# Fitting a minibinder to a mixed surface of charges and hydrophobic side chains

A surface that mixes charged and hydrophobic side chains poses an awkward problem. A binder has to cover the oily patches without stranding nearby polar groups away from water and without a partner. This site, on a Vibrionaceae NADH:ubiquinone oxidoreductase intermediate-associated protein 30 domain-containing protein, had arginines and a lysine on its strands, with phenylalanines and a methionine in the surrounding loops.

Target sequence: MIDFTKQDEHLNWDATNDNVMGGISSGTMTYSNGRSLFSGVIYLENNGGFSSVNRPIQTLEADITHAELEFIGDGRTYQLRATTWKDGVRINYKHNFATQQGERQVVSFSLNEFQAVFRGRLINGAPELIAPDIQQIGLLIADNKSGEFKLELLQLRFRP

Starting binder, 63 residues: DRLKDYSPDAIFDFLLIVKDFVKANPNPTKEEIIDDMVYKYGIPRQVAKEAVEEYEAQFGVKF

Predicted complex (target, then binder):
């Protein structure tokens, strides 16, 4: 379980923004009003249009099949992301989630509904996402809209 | 296929693959990075070449 109400949880999250491909968006994880806050500004210029924050996690138990996120959103659409590094191959998986402005929501994600971001010609396609393979969790916004974004985070829980 | 034909998510993933290789392999050649992307990930060679060139531009390096 990740408890975003802890004062120092945000320090575990590293931002990666679209400047790695020439974009000018900003975004980071901070602590505000007793919880972690993923916020910034999206700019679509220069093939940009995303911001992300990522956190390594300890190996999950094999019986974990769901992630459960509690948040207060701004009406924009975000992605929950999971990263595996298996046999020297990085694979990023994603699941979109919509938010309602100002509404406290709890969303449950089945791991088997995550989709690989790029499937390529990996042998037999990208493998099914299973909990013990996950080494990193991320949050990302790439909804093809410019402007400010704000996602307040409360809890991320992994369950059977 | 061209790099620009991919979604921002996928382009970002390609750049991370370049970064992972560079971190794991001191003093890589451009061809070594491209070959890794083609062989391990099945990325079309032109797309891989463009991703490496984009990495060079963004991080101020030359392989």
């Amino acid at each position: 379980m990740i408890d975003f109400t802890k004062q120092d949880e945000h320090l575990n999250w590293d931002a990666t923004n679209d400047n790695v491909m020439g974009g000018i968006s900003s975004g980071t994880m901070t602590y505000s009003n007793g919880r972690s806050l993923f916020s910034g500004v999206i700019y679509l210029e220069n093939n940009g249009g995303f911001s992300s924050v990522n956190r390594p996690i300890q190996t999950l138990e094999a019986d974990i099949t769901h992630a459960e996120l509690e948040f207060i959103g701004d009406g924009r659409t975000y992605q929950l992301r999971a990263t595996t590094w298996k046999d020297g191959v990085r694979i990023n998986y994603k699941h979109n989630f919509a938010t309602q402005q100002g509404e406290r929501q709890v969303v449950s994600f089945s791991l088997n509904e995550f989709q690989a971001v790029f499937r390529g010609r990996l042998i037999n396609g990208a493998p099914e996402l299973i909990a013990p393979d996950i080494q990193q969790i991320g949050l990302l916004i790439a909804d093809n809209k410019s402007g400010e974004f704000k996602l307040e985070l409360l809890q991320l829980r992994f369950r059977p | 296929d061209r790099l620009k034909d991919y979604s921002p998510d996928a382009i970002f993933d390609f750049l991370l693959i370049v970064k992972d290789f560079v971190k794991a392999n001191p003093n890589p050649t451009k061809e070594e990075i491209i070959d890794d992307m083609v062989y391990k990930y099945g990325i079309p060679r032109q797309v891989a070449k463009e991703a490496v060139e984009e990495y060079e531009a963004q991080f101020g390096v030359k392989f």

The binder met the site mainly through its first helix, with further contacts from the other two helices and the loops. Each step below modified the working design, meaning the best one so far. All structures and binding effects were computed, not measured, and may be mistaken.

## The first helix and its neighboring loops

Step 1 was D13E, lengthening a first-helix aspartate that hydrogen bonded to the target's N92. The variant was predicted to bind worse and was dropped. It had no reliable modelled position on the target, so the cause was unclear, though even one extra methylene can carry a carboxylate past its partner.

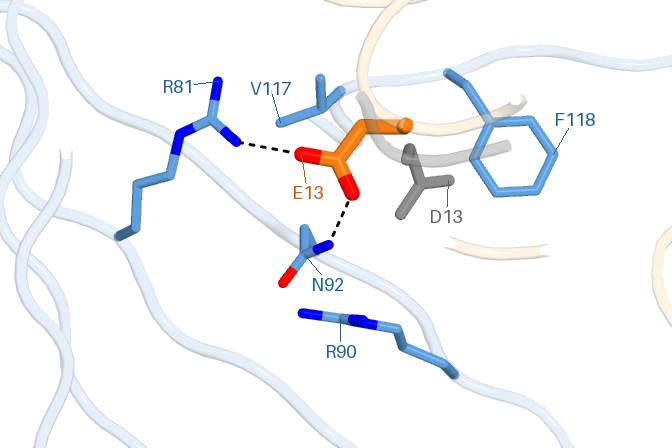
D13E near target R81, R90, N92, V117 and F118, with the old side chain gray, the new one orange and target residues blue. Dashes in these pictures mark polar contacts in a single prediction; the discussion ignores those that don't recur across predictions.

Step 2 combined F14L+D20G on the same helix. The binder's F14 rested against target F118, while its D20 hydrogen bonded to target W85 and formed a salt bridge with R90. Predicted binding was reduced, and neither change was kept. No trustworthy arrangement emerged. Glycine offers no charge and tends to loosen helices, but the smaller side chain at position 14 could also have been responsible.

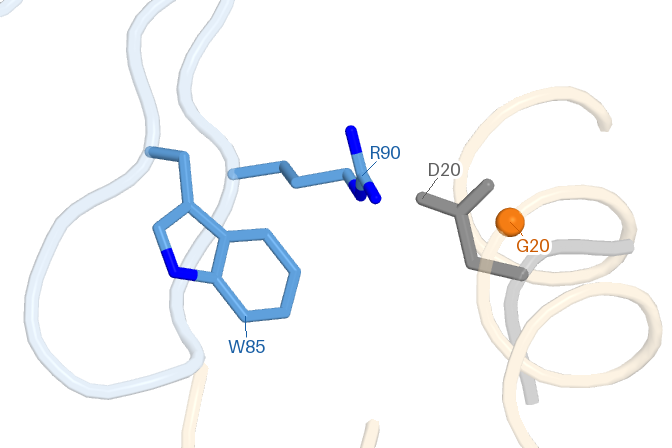
D20G beside target W85 and R90.

In step 3, G42Q added a side chain to the loop after the second helix, where glycine only grazed target R121. Predicted binding was essentially unchanged, so glycine stayed. The glutamine lay against target R121 and L122, apparently too peripheral a contact to matter.

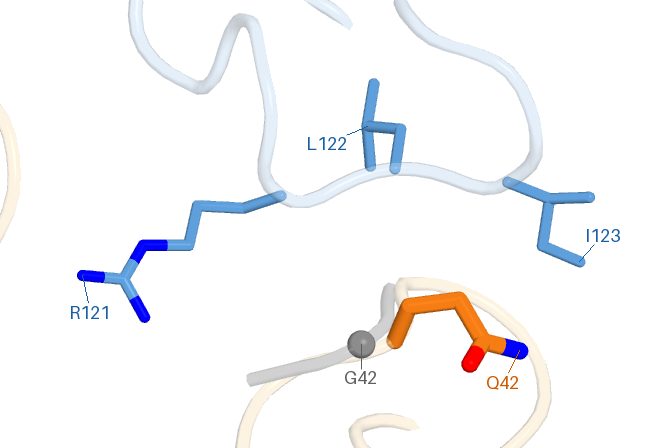
G42Q with target R121, L122 and I123.

Step 4, F14L+L16F, exchanged aromatic and aliphatic side chains on the first helix, where F14 touched target F118 and L16 lay against target R90. This version was predicted to bind worse and was discarded, its placement uncertain. Both variants containing F14L had now lost ground, but each carried a second change, so the loss could not be pinned on it.

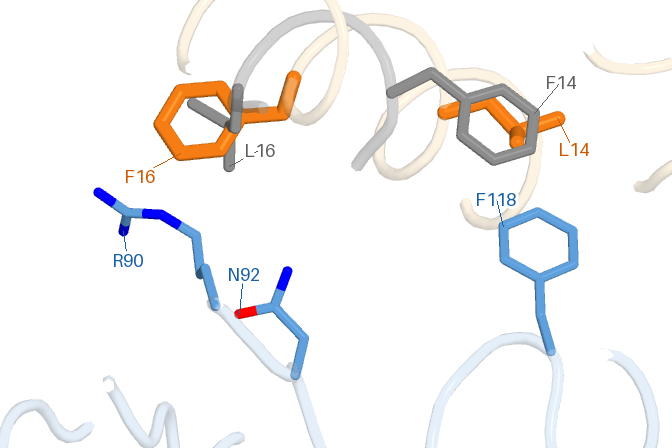
F14L+L16F among target R90, N92 and F118.

Y6F, in step 5, removed the hydroxyl from a tyrosine in the binder's opening loop that leaned on target F118. There was no real change in predicted binding, and tyrosine remained. Phenylalanine made the same contact, suggesting that the hydroxyl had contributed little.

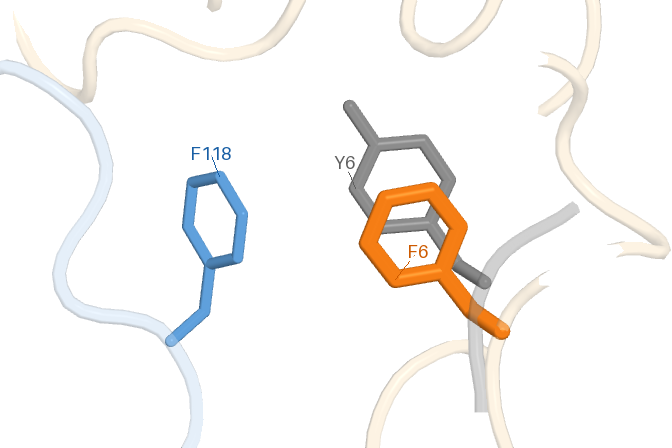
Y6F next to target F118.

## The second helix and the residues around R90

Step 6 made Y41L at the end of the second helix. The tyrosine sat against target V89 and hydrogen bonded to the backbone of R90, while its own backbone bonded to that of target R121. Predicted binding stayed about level, and the change was not adopted. Leucine settled against target F118 instead. The binder's D20 also lost its bond to target W85, and its I43 lost touch with F118. The contacts did not explain why these losses cost so little.

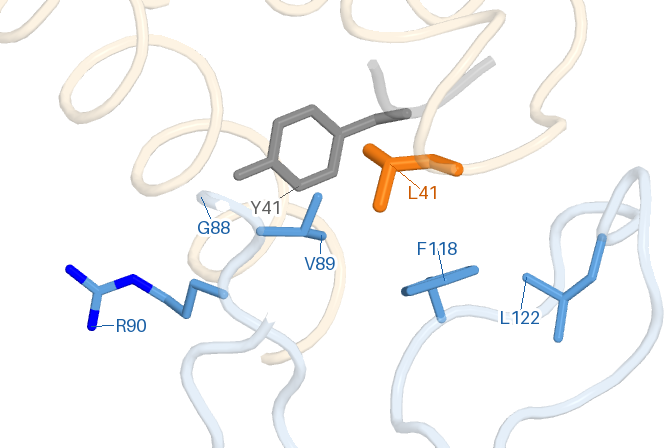
Y41L amid target G88, V89, R90, F118 and L122.

Step 7 tried L16I, replacing the first-helix leucine that lay against target R90 with its isomer. The result was predicted to bind worse, so leucine stayed. The complex could not be modelled dependably. Isoleucine branches closer to the backbone, which may have suited the helix or the space beside the arginine less well.

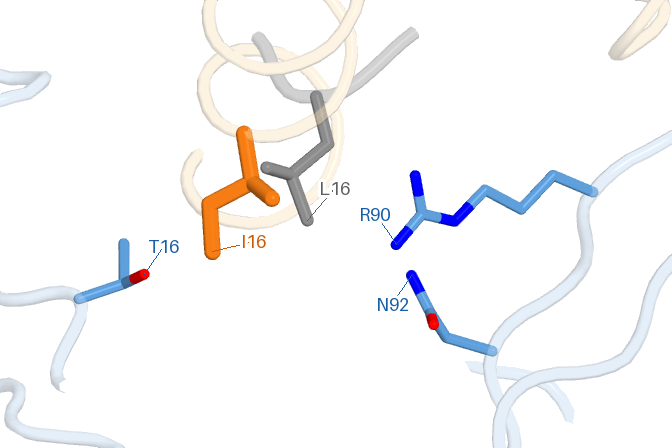
L16I near target T16, R90 and N92.

## The face of the first helix and its flanking contacts

Step 8 lengthened two acids a helical turn apart with D9E+D13E. The binder's D9 hydrogen bonded to target Q79 and paired with K94, and D13 bonded to target N92. Predicted binding was greatly improved, and this became the working design.

E9 kept the old partners, added a salt bridge to target R81 and lay against F50 and V117. E13 also reached R81, kept the bond to N92 and nestled against N92, V117 and F118. Nearby, the binder's P8 came to rest on target F50. The longer side chains probably brought their charges within reach of the arginine while their methylenes covered hydrophobic surface. D13E alone had reduced predicted binding, and D9E was never tried alone, so the gain belonged to the pair.

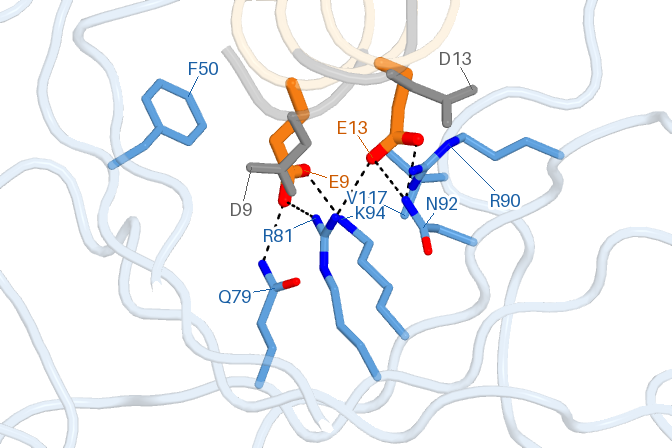
D9E+D13E facing target F50, Q79, R81, R90, N92, K94 and V117.

Step 9 was E9L+I11L. The binder's E9 engaged target Q79, R81 and K94 and touched F50 and V117, while I11 lay on target M21. The variant was predicted to bind worse and was set aside. L11 still touched M21, but L9 retained only F50. The binder's P8, F12 and I43 also lost contacts, although its D1 gained a salt bridge to target R121. Losing the carboxylate was a plausible cause, but I11L may have contributed.

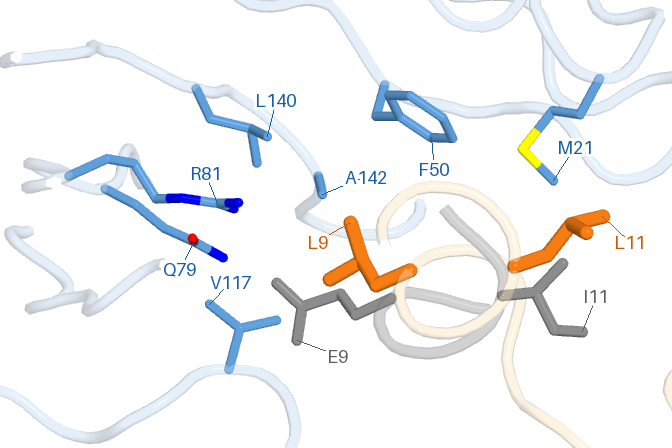
E9L+I11L with target M21, F50, Q79, R81, V117, L140 and A142.

Step 10 changed both flanking helices with Y41A+Q58F. The binder's Y41 covered target V89 and R90 and bonded to the R90 backbone. Q58, on the third helix, lay along target V20, M21 and G22 and bonded to the G22 backbone. Predicted binding fell sharply, and the pair was rejected. No credible docking remained to inspect. Both changes removed side chains able to hydrogen bond, and alanine also gave up considerable bulk, but their effects could not be separated.

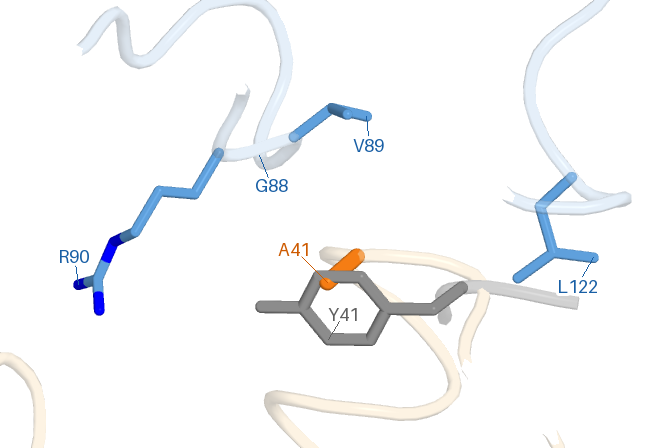
Y41A beside target G88, V89, R90 and L122.

In step 11, F12N put a small amide in place of a first-helix ring that touched target T16, V20, M21 and F50. The design was predicted to bind much better and became the working design.

N12 hydrogen bonded to target S52 and fitted against F50 and L140, and the whole binder shifted. Its P8 gained contact with target G48, its I11 moved from target M21 to F50, and its L15 met target T16. Meanwhile E9 no longer rested on target F50, nor E13 on N92. The ring may have been propping the helix away from a better seat, whereas asparagine fitted and gave the serine a partner. A large hydrophobic side chain can make many contacts and still be a poor match.

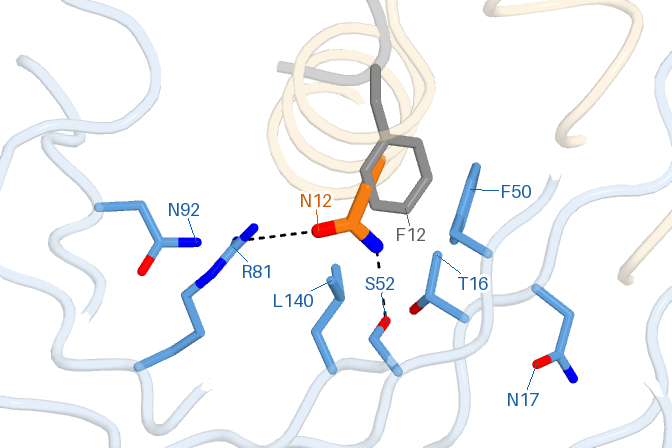
F12N among target T16, N17, F50, S52, R81, N92 and L140.

## The flanking helices and the basic patch

Step 12, A57L, enlarged a third-helix residue with no persistent target contact. Predicted binding was practically unchanged, and alanine stayed. Leucine found no lasting partner either, so its extra surface presumably went unused.

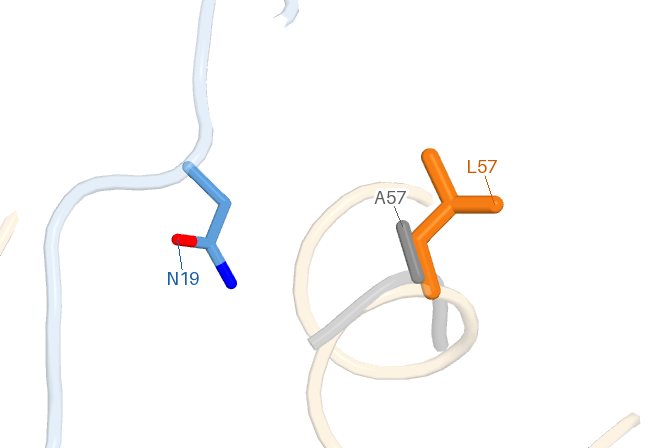
A57L near target N19.

V38Y followed in step 13, at a second-helix position that also lacked a regular partner on the target. The variant was predicted to bind about as well and was not kept. Even the longer tyrosine made no sustained contact, suggesting that this position lay outside the interface.

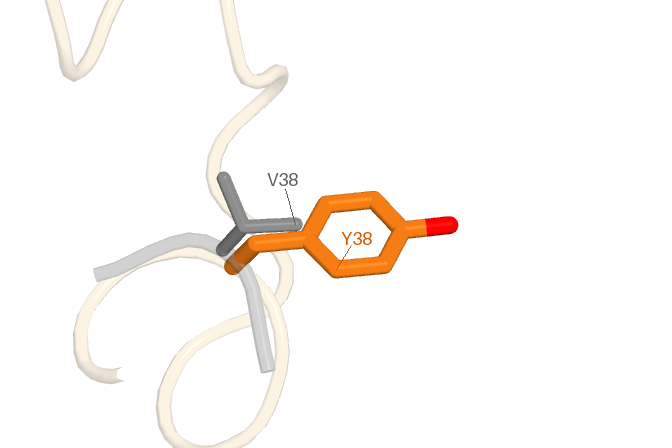
V38Y, with no target residue close enough to be drawn.

Step 14 reversed a charge with E9R. In the working design, this glutamate hydrogen bonded to target Q79 and formed a salt bridge with K94. Predicted binding was strongly reduced, so E9 stayed. The arginine merely brushed target G120 and A142, and the binder's K23 lost its salt bridge to target D14. A positive charge was probably unwelcome near target K94 and R81. Together with step 9, this suggested that the position needed an acid.

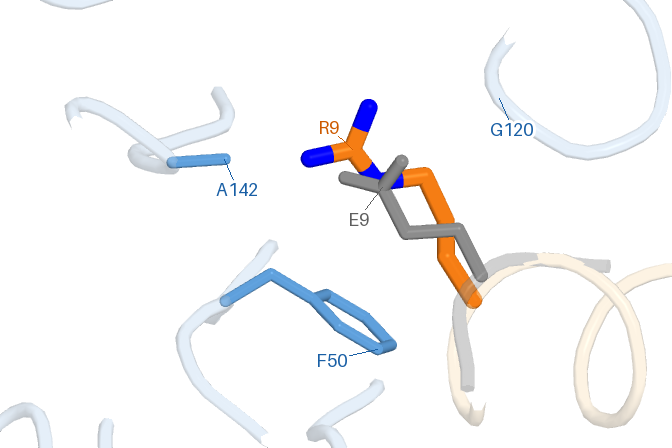
E9R with target F50, G120 and A142, the old binder laid onto the new pose.

## The target's edge from D14 to V20

Step 15 made E54F on the third helix. The glutamate lay against target N19 and V20 and hydrogen bonded to their backbone, but it also sat near the like charge of target D18. The variant was predicted to bind worse and was dropped. Phenylalanine leaned on D18 and made no hydrogen bonds. Elsewhere, the binder's K19 gained a salt bridge to target D14, and its P8 lost contact with target N47. Any relief from repulsion was apparently outweighed by placing a bulky, nonpolar ring on a polar loop.

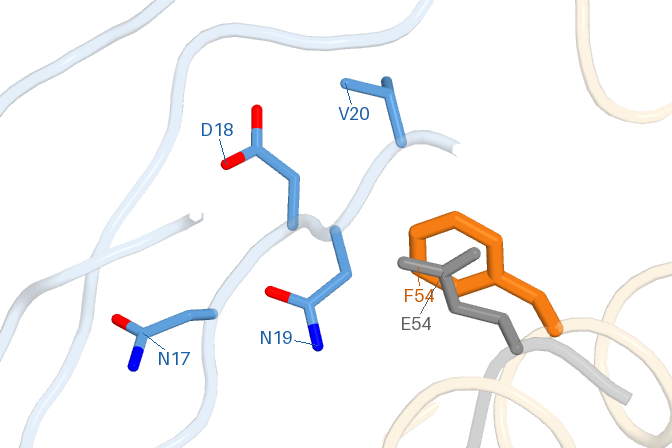
E54F against target N17, D18, N19 and V20.

In step 16, E54K reversed the charge of that same glutamate, with its bonds to the target's N19 and V20 backbone and its proximity to D18. Predicted binding hardly moved, and the working design stood. Lysine formed a salt bridge with D18, lay against D18 and N19 and hydrogen bonded with N19, which the binder's Q58 now bonded to as well. The contacts alone did not explain the lack of gain, though an exposed salt bridge may barely repay the cost of immobilizing a long side chain.

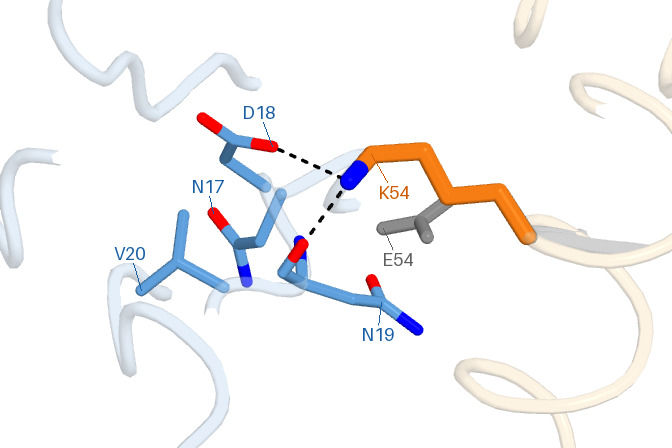
E54K alongside target N17, D18, N19 and V20.

Step 17, K19H, changed a first-helix lysine that hydrogen bonded to target T16 and the backbone of A15. This version was predicted to bind far worse and was discarded. Its position on the target was too uncertain to interpret, but histidine, being shorter, stiffer and usually neutral, may have been unable to reproduce those bonds.

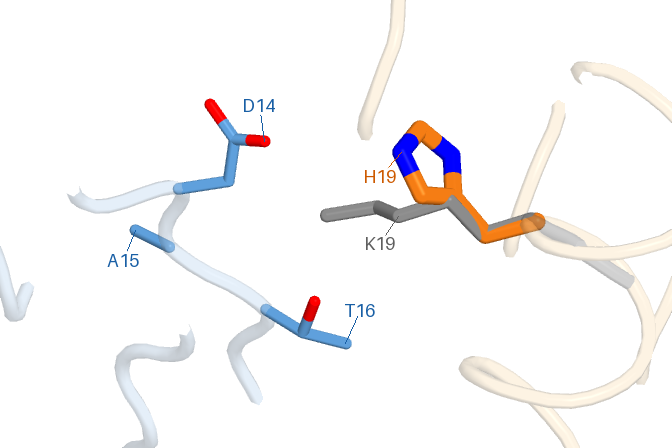
K19H near target D14, A15 and T16, the variant laid onto the earlier design's pose.

Step 18 tried E54S, shortening the glutamate that lay near target D18 and bonded to the N19 and V20 backbone. Predicted binding was improved, and the change was carried forward. S54 hydrogen bonded to target N19 through its own backbone. Elsewhere, the binder's L3 gained contact with target V20, and its E13 with target R119. Phenylalanine and lysine had also removed the negative charge without a gain, so serine's small size probably mattered too, perhaps by letting the binder settle more comfortably.

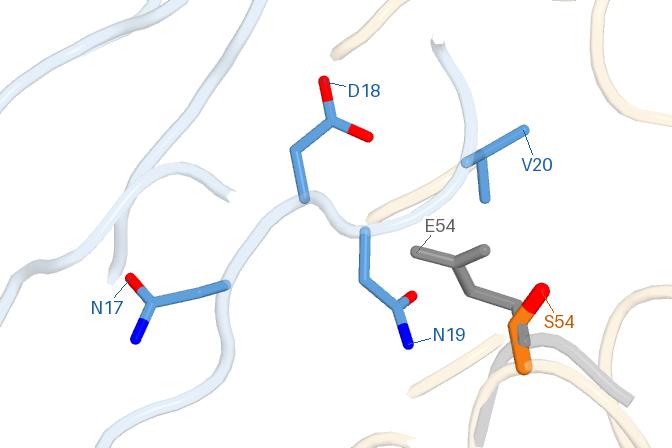
E54S beside target N17, D18, N19 and V20.

## What this target wants from a binder

The best design carried D9E+F12N+D13E+E54S and was predicted to bind much better than the starting binder, with a well-defined modelled interface.

Final sequence: DRLKDYSPEAINEFLLIVKDFVKANPNPTKEEIIDDMVYKYGIPRQVAKEAVESYEAQFGVKF

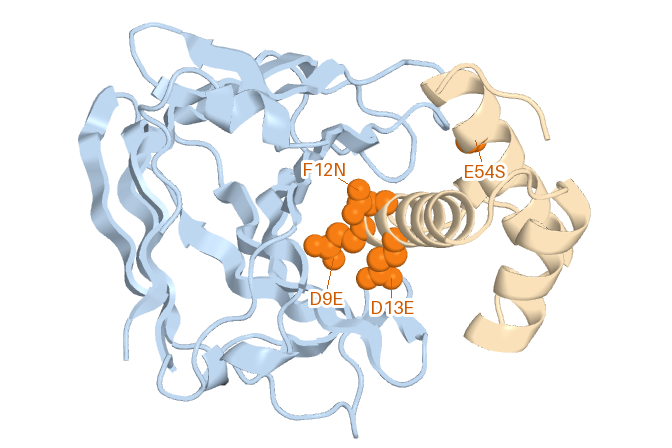
The whole final complex, with the target pale blue, the binder pale orange and side chains that differ from the start as orange spheres.

The predictions favored an interface carried by the first helix, with glutamates at positions 9 and 13 introduced together. In the final model, E9 engaged target Q79, R81 and K94, while E13 lay against target F118 and R119 and bonded to the backbone of R119 and G120. Between them, position 12 favored a small amide that could bond to target S52 beside F50 and L140.

Farther along, the predictions supported keeping the binder's L16 against target T16 and R90, and its K19 within reach of target A15 and T16. The binder's F14, D20 and Q58 also made contacts, but were only changed in pairs, so their individual importance remained uncertain. Position 41 accepted leucine as well as tyrosine in the starting design. On the third helix, position 54 favored a small, neutral, polar side chain.

The predictions argued against a positive charge at binder position 9, an aromatic ring at 12 or 54, isoleucine at 16 and histidine at 19. Extra bulk at 38, 42 or 57 brought no predicted benefit. Overall, they favored side chains whose length and polarity matched a particular partner on the target over simply adding hydrophobic surface.